We start with a nanobody that sits against a largely helical face of its target, an HTH MarR-type domain-containing protein from Alcaligenaceae.

Here is the target: MSSKRRPFFYIHQLEQLVRLQLESTLNPLGITAGQYMILSLISRHEPISSAELSRLVKITAQSMGEFIKYLERKDWILRREDPGNKRVLLIETTVAGRVLLRQCEQEVDNLEKEFFKSVSAQEMTLLEGILKKLSAGQH

And here is the starting design: EVQLVESGGGVVQPGGSLRLSCVASRIISKMNVAAWYRQTPGNQRDWLATILYKGLSGYADSVKGRFTVSRDNAKNTVYLQMNSLRPEDTALYYCRDQVNDYWGQGTLVTVSS

This is the structural model for those sequences.
């Protein structure tokens, strides 16, 4: 009884539901929710090093390397040497990756519209503000 | 077993056209994310175009405006219409199912005067 009233338990339950819905939507395109998130971040921050990307997401370099290897094998990203520092490889999306990402964004937009259909515009604005505050305050 | 079969390659003069086809086994996949590549000797396969099941597509700069990717989902077939062909388009052309990572064996296109 009391566990259902804790904010953390609601967050956990909603995360599980969102993840299930994202995976069912994205897996037919050959991409997981995590891989989609990484591809999206690369698109927003390109050109970017693997180390910088790991810091943005706060995961290990090993785990980021696995994401990068997958996306590169699919030709959705490429790596090139930094002209100013040949020891650094910079990551960018490819045209193929941007086509896939556009489709992913459309599917996620549709999913979010349906998921939040019972939530008013005012409530969404408040929710987005709360989520941003919580995300920013974790450091 | 072969799961993707390309066809339609051949010899054509510069400025000519060819239409390549890629047929996927109905048992295997809808090819939700399909792509065309080409390869010249001694080089890596170059991406040319991608088409999604719902029709969204994109092209490499080297072929944009000359090549068109399309699909017939009822036949589980993806096409590459190649117009205004140039000698540098001479290559082995491959179809790829990017979701399942299947490749065809390729079809040869030769553009020569």
């Amino acid at each position: 009884m009391s566990s259902k009233r804790r904010p953390f338990f609601y967050i956990h339950q909603l995360e599980q539901l969102v993840r299930l819905q994202l995976e069912s939507t994205l897996n037919p395109l050959g991409i997981t929710a995590g891989q989609y998130m990484i591809l999206s971040l690369i698109s927003r921050h390109e050109p970017i090093s693997s180390a910088e990307l790991s810091r943005l997401v706060k995961i290990t370099a090993q785990s980021m390397g696995e994401f990068i290897k997958y996306l590169e094998r699919k030709d959705w990203i490429l790596r090139r040497e930094d002209p100013g520092n040949k020891r650094v490889l910079l990551i960018e999306t490819t045209v193929a990756g941007r086509v896939l990402l556009r489709q992913c964004e459309q599917e996620v937009d549709n999913l979010e519209k349906e998921f939040f259909k019972s939530v008013s515009a005012q409530e969404m604005t408040l929710l987005e503000g709360i989520l941003k505050k919580l995300s920013a305050g974790q450091h | 077993e072969v799961q993707l079969v390309e066809s339609g390659g051949g010899v054509v003069q510069p400025g000519g056209s060819l239409r390549l086809s890629c047929v996927a086994s109905r048992i295997i996949s809808k090819m939700n994310v399909a792509a065309w590549y080409r390869q010249t000797p001694g080089n890596q396969r170059d991406w040319l175009a991608t088409i999604l099941y719902k029709g969204l597509s994109g092209y490499a700069d080297s072929v944009k405006g000359r090549f068109t990717v399309s699909r017939d989902n009822a036949k589980n077939t993806v096409y590459l219409q190649m117009n205004s062909l140039r000698p540098e388009d001479t290559a082995l052309y491959y179809c790829r199912d990017q979701v399942n990572d299947y490749w065809g064996q390729g079809t040869l296109v030769t553009v020569s005067s």

Numbering runs sequentially along each chain, without an antibody scheme. In the binder's CDR1, Asn32 and Val33 meet target Pro28 and Leu29. CDR2 lies along the target helix from Val99 to Glu107, while CDR3 pairs its charges with target Arg73, Lys74 and Asp75. From the framework, Tyr37 hydrogen-bonds to target Asp75, and Trp47 rests on target Val95 and Ala96.

Nothing here is measured in a lab: every structure and outcome is computed. Each edit changes the binder and is judged against the working design, the best so far.

## Design 1: Gln98Ala

Gln98, in CDR3, hydrogen-bonds to target Lys74 through both backbone and side chain. With alanine, predicted affinity is lower, so glutamine stays. Only the backbone bond survives, and losing the other may explain the cost.

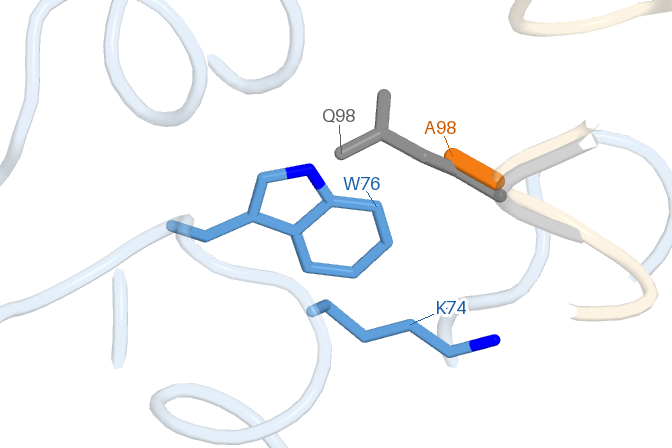
Gln98Ala near target Lys74 and Trp76, with the old side chain gray, the new one orange and target residues blue. The close-ups each come from a single predicted structure, whose polar contacts are dashed; the text goes by what most predictions agree on, which may be fewer bonds.

## Design 2: Leu56Trp

In CDR2, Leu56 lies against target Val99, Arg102 and Gln103. Tryptophan here is disfavored by the calculation. It keeps the first two partners but loses Gln103, perhaps because a rigid ring follows the helix less well.

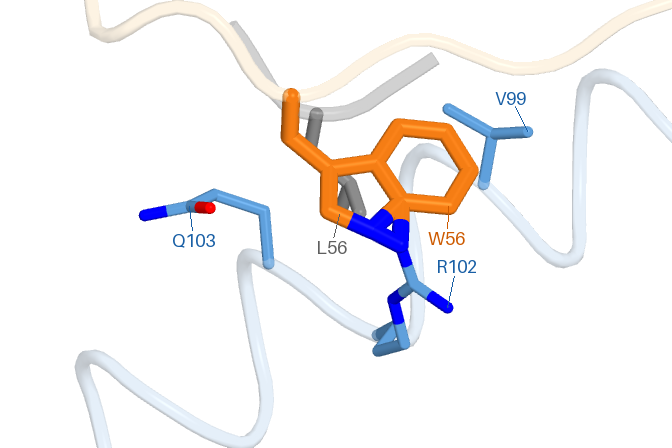
Leu56Trp with target Val99, Arg102 and Gln103.

## Design 3: Val33Thr

Now threonine replaces Val33, which touches target Leu29 from CDR1. The predicted loss is large, and the binder can no longer be placed with confidence. Threonine has nearly valine's shape, so the likely trouble is a hydroxyl in a greasy contact.

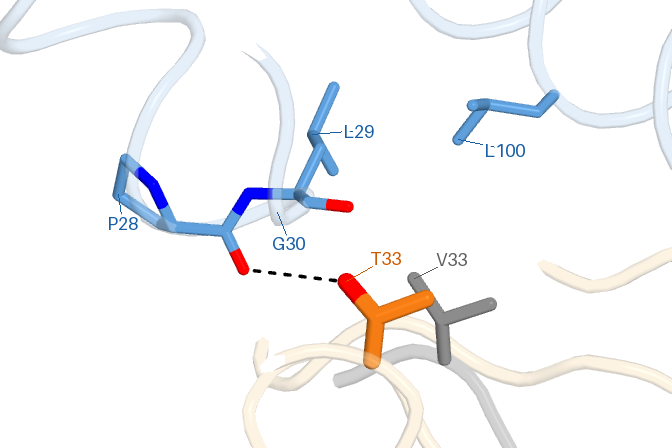
Val33Thr with target Pro28, Leu29, Gly30 and Leu100.

## Design 4: Arg96Gln

Arg96, in CDR3, forms a salt bridge with target Asp75 and a hydrogen bond to the backbone of target Arg73. The glutamine version scores far below the working design and yields no reliable complex. Shorter and neutral, glutamine probably cannot supply those links.

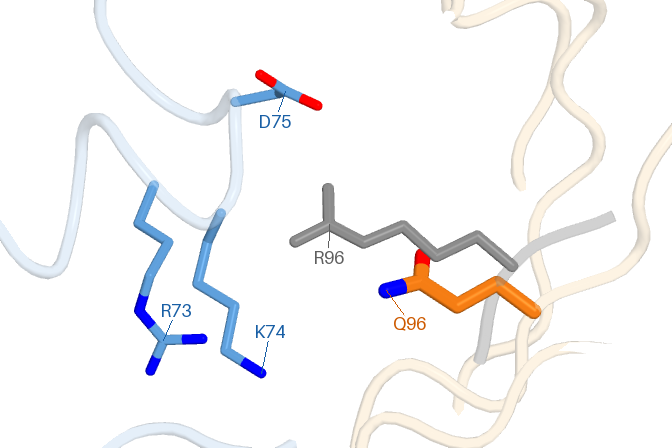
Arg96Gln with target Arg73, Lys74 and Asp75.

## Design 5: Asp101Tyr

On the same loop, Asp101 makes salt bridges to target Arg73 and Lys74. Put tyrosine there, and the design is predicted to bind much more weakly. Its placement is uncertain, but we can infer that this positive patch prefers a negative partner.

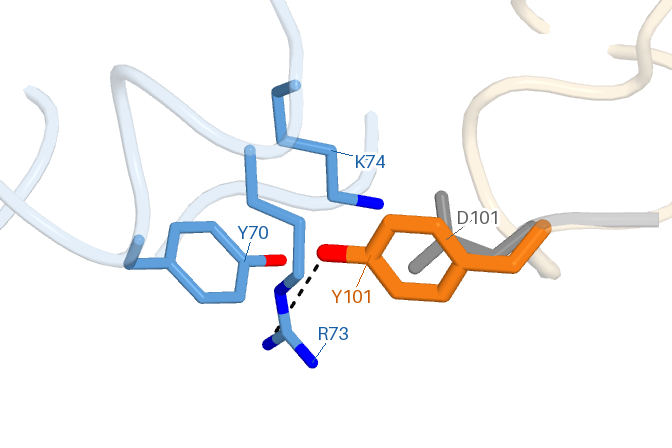
Asp101Tyr with target Tyr70, Arg73 and Lys74.

## Design 6: Thr50Met

Thr50, in CDR2, only grazes target Ala96 and Val99. Methionine brings a predicted gain and enters the working design. It packs against both residues, suggesting that its longer, flexible, nonpolar chain fills a gap. Meanwhile, binder Asn32 and Asp101 lose their packing against target Pro28 and Lys74, respectively.

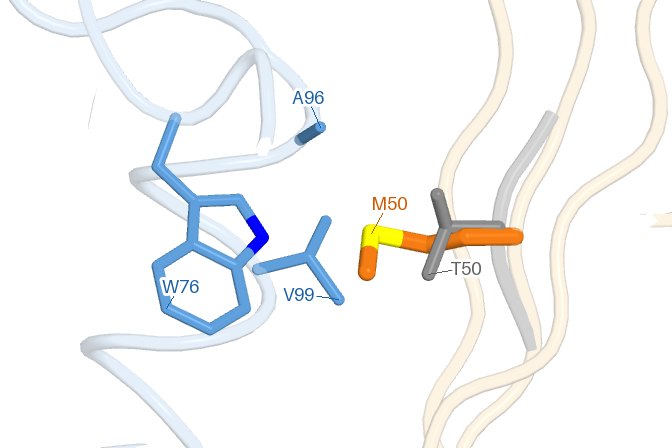
Thr50Met with target Trp76, Ala96 and Val99.

## Design 7: Val33Trp

Val33 now touches target Leu100 as well as Leu29. With tryptophan in its place, predicted affinity is far lower, and no trustworthy arrangement emerges. Taken with threonine, this suggests a site that needs something both small and nonpolar.

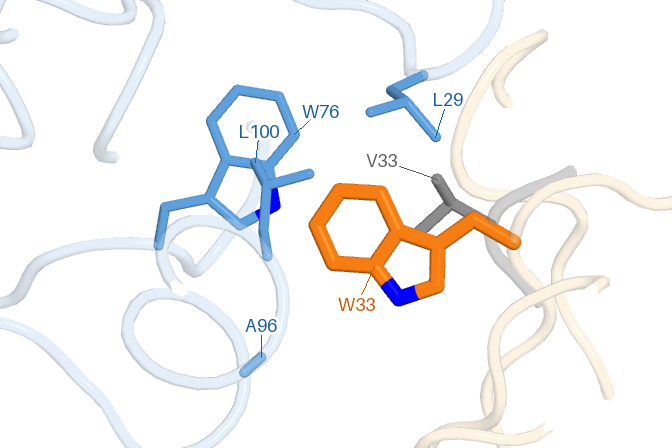
Val33Trp with target Leu29, Trp76, Ala96 and Leu100.

## Design 8: Arg96Trp

Arg96 still holds target Asp75 and the Arg73 backbone. Swapping in tryptophan gives a predicted loss. The ring leans on target Lys74, but both arginine links disappear, as does binder Asp101's salt bridge to that lysine. Packing seems an incomplete substitute for paired charges.

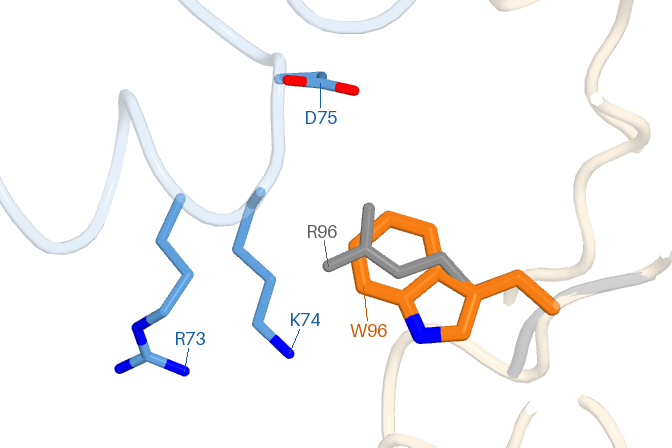
Arg96Trp with target Arg73, Lys74 and Asp75.

## Design 9: Val99Asn

The binder has its own Val99, in CDR3, nestled against target Leu29 and Gly30. Asparagine there is strongly disfavored by the calculation. Its backbone hydrogen-bonds to target Lys74, and binder Asn32 regains its packing against target Pro28, but valine's contacts vanish. A polar amide probably suits this spot poorly.

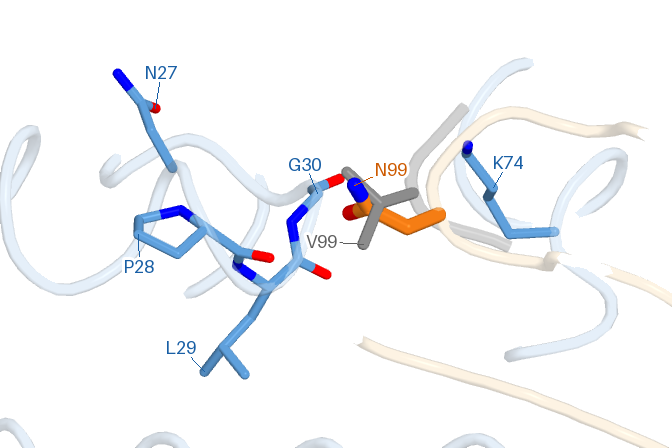
Val99Asn with target Asn27, Pro28, Leu29, Gly30 and Lys74.

## Design 10: Leu52Ser

Leu52, in CDR2, rests against target Gln103. With serine, the design scores below the working design. Yet serine keeps that contact and adds a hydrogen bond to Gln103, while binder Asn32 again packs against target Pro28. The contacts alone don't explain the loss.

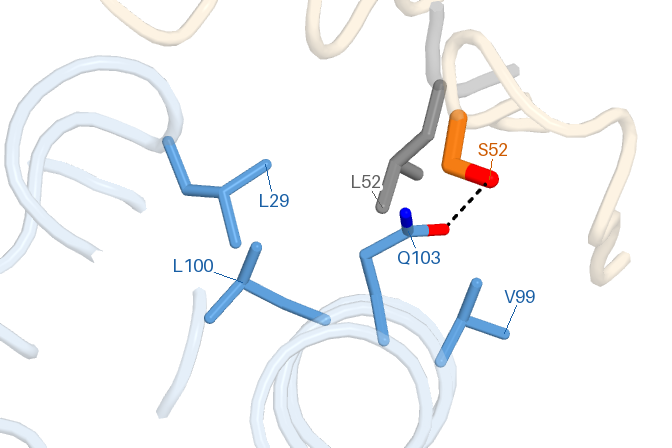
Leu52Ser with target Leu29, Val99, Leu100 and Gln103.

## Design 11: Val99Leu

Back at binder Val99, against target Leu29 and Gly30, the edit is to leucine. Predicted affinity falls sharply. Leucine touches Gly30 but, like asparagine, misses Leu29. Being nonpolar is apparently not enough, and valine's compact branching may be what fits.

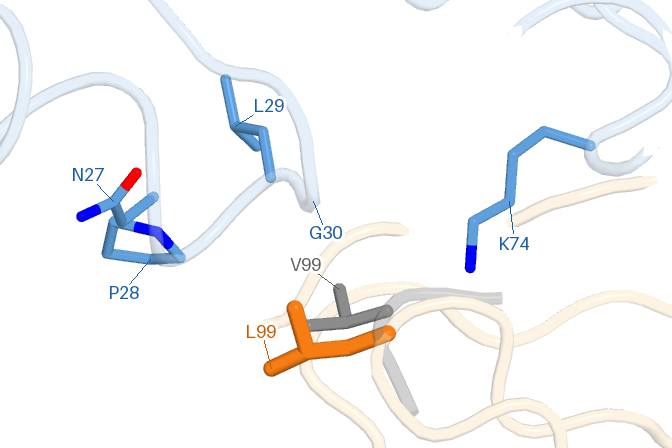
Val99Leu with target Asn27, Pro28, Leu29, Gly30 and Lys74.

## Design 12: Leu52Thr

Leu52, still against target Gln103, now becomes threonine. This design is predicted to bind more tightly, and we carry it forward. Like serine, threonine touches and hydrogen-bonds to Gln103, so its extra methyl group may make the difference by filling space or steadying the hydroxyl. Elsewhere, binder Asp101 recovers its packing against target Lys74, and binder Leu56 leaves target Val99.

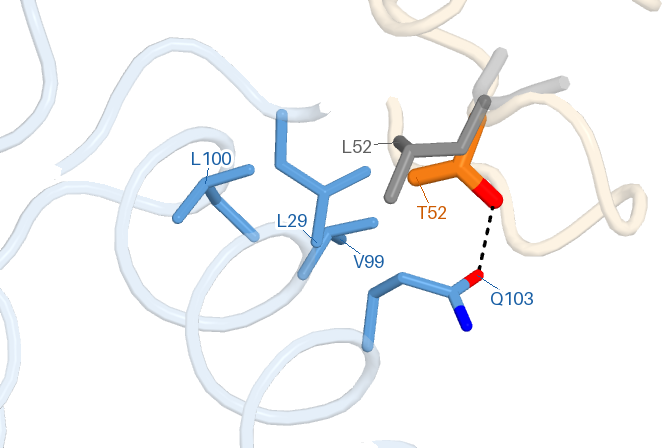
Leu52Thr with target Leu29, Val99, Leu100 and Gln103.

## Design 13: Leu56Asp

That leaves Leu56 lying on target Arg102 and Gln103. Changing it to aspartate lowers predicted affinity. A salt bridge to Arg102 forms, but the packing goes, and an exposed charge pair may not repay that. Notice that tryptophan also lost Gln103.

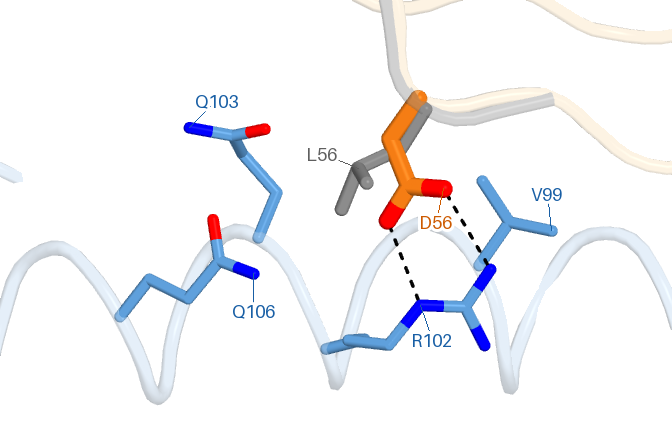
Leu56Asp with target Val99, Arg102, Gln103 and Gln106.

## Design 14: Thr52Trp

Thr52 touches and hydrogen-bonds to target Gln103. Tryptophan in its place produces a large predicted loss. The ring reaches target Leu29, Gln103 and Glu107, but the hydrogen bond is gone. Binder Val33, Leu56 and Val99 also lose target Leu100, Arg102 and Pro28, respectively, as though the bulk wedges the surfaces apart.

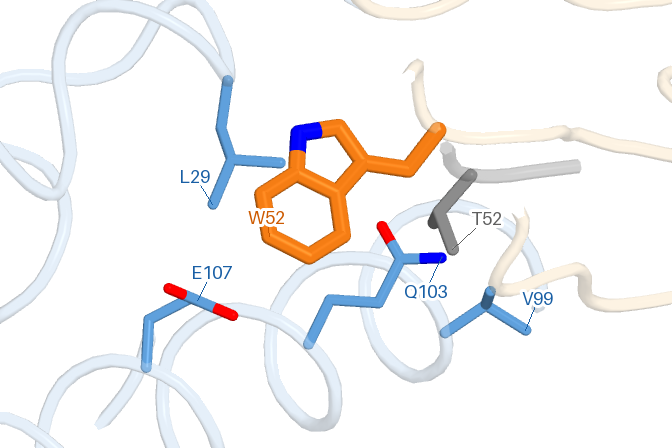
Thr52Trp with target Leu29, Val99, Gln103 and Glu107.

## Design 15: Gly58Ser

Gly58, in CDR2, just brushes target Val95 and Val99. The serine version scores far below the working design. Serine packs against both valines, so missing contact is not the explanation. It may crowd them with a polar group, or disturb a backbone shape that glycine allows.

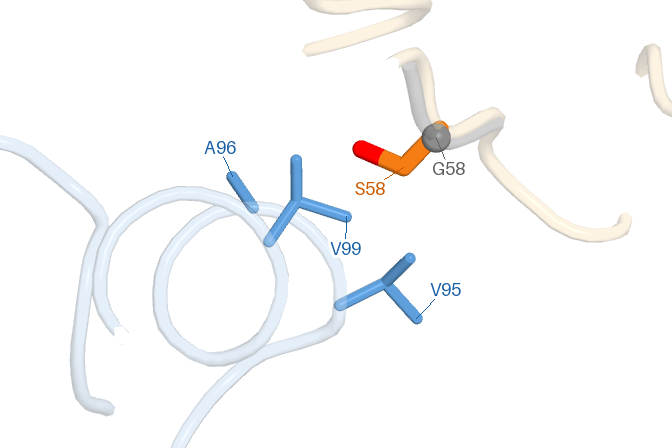
Gly58Ser with target Val95, Ala96 and Val99.

## Design 16: Gln98Ala

Gln98 still bonds to target Lys74 through backbone and side chain, and alanine replaces it again, now alongside Met50 and Thr52. This time the edit is favored by the calculation and is kept. As before, only the backbone bond remains, but binder Tyr53 gains contact with target Gln103. The local contacts don't explain the reversal; perhaps the edited CDR2 lets the binder settle differently.

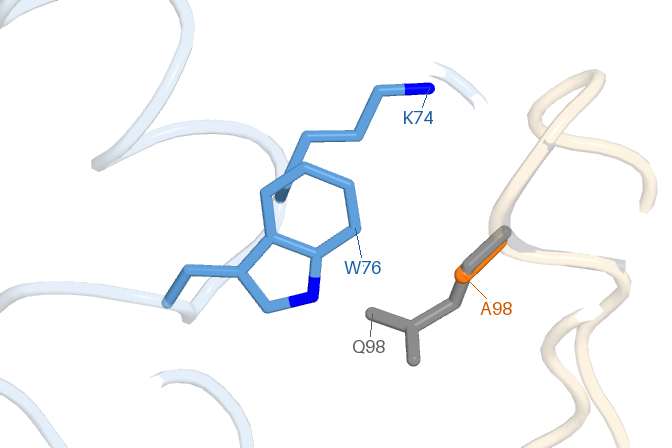
Gln98Ala with target Lys74 and Trp76.

## What this target asks for

The best design overall carries Thr50Met, Leu52Thr and Gln98Ala: EVQLVESGGGVVQPGGSLRLSCVASRIISKMNVAAWYRQTPGNQRDWLAMITYKGLSGYADSVKGRFTVSRDNAKNTVYLQMNSLRPEDTALYYCRDAVNDYWGQGTLVTVSS

It scores far above the start, and its interface is predicted with confidence.

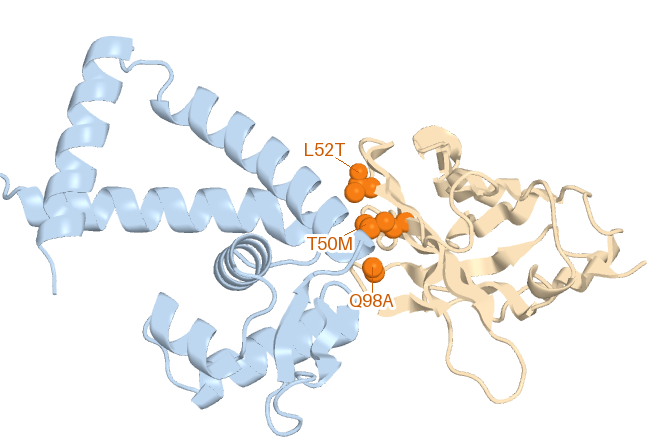
The whole final complex, with the target pale blue, the binder pale orange and the side chains changed by Thr50Met, Leu52Thr and Gln98Ala as orange spheres.

So what do the predictions favor? Around target Leu29, they favor compact, nonpolar valines at binder positions 33 and 99. Across target Arg73, Lys74 and Asp75, they favor complementary charges from binder Arg96 and Asp101. Alanine at binder position 98 is favored only in the design with both CDR2 edits.

Along the target helix from Val95 to Glu107, the preferred binder has a flexible methionine at 50, a small, branched hydrogen-bonding threonine at 52, leucine at 56 and glycine at 58. Binder Asn32, Tyr37, Trp47, Tyr53 and Lys54 also make modelled contacts, though no edit tests them.

For predicted affinity, avoid tryptophan at binder positions 33, 52, 56 and 96, polar replacements for either valine, and removing the charge at 96 or 101. Even modest changes, such as serine at 52 or 58, aspartate at 56 or leucine at 99, are disfavored: this surface appears to want a close match in both size and chemistry.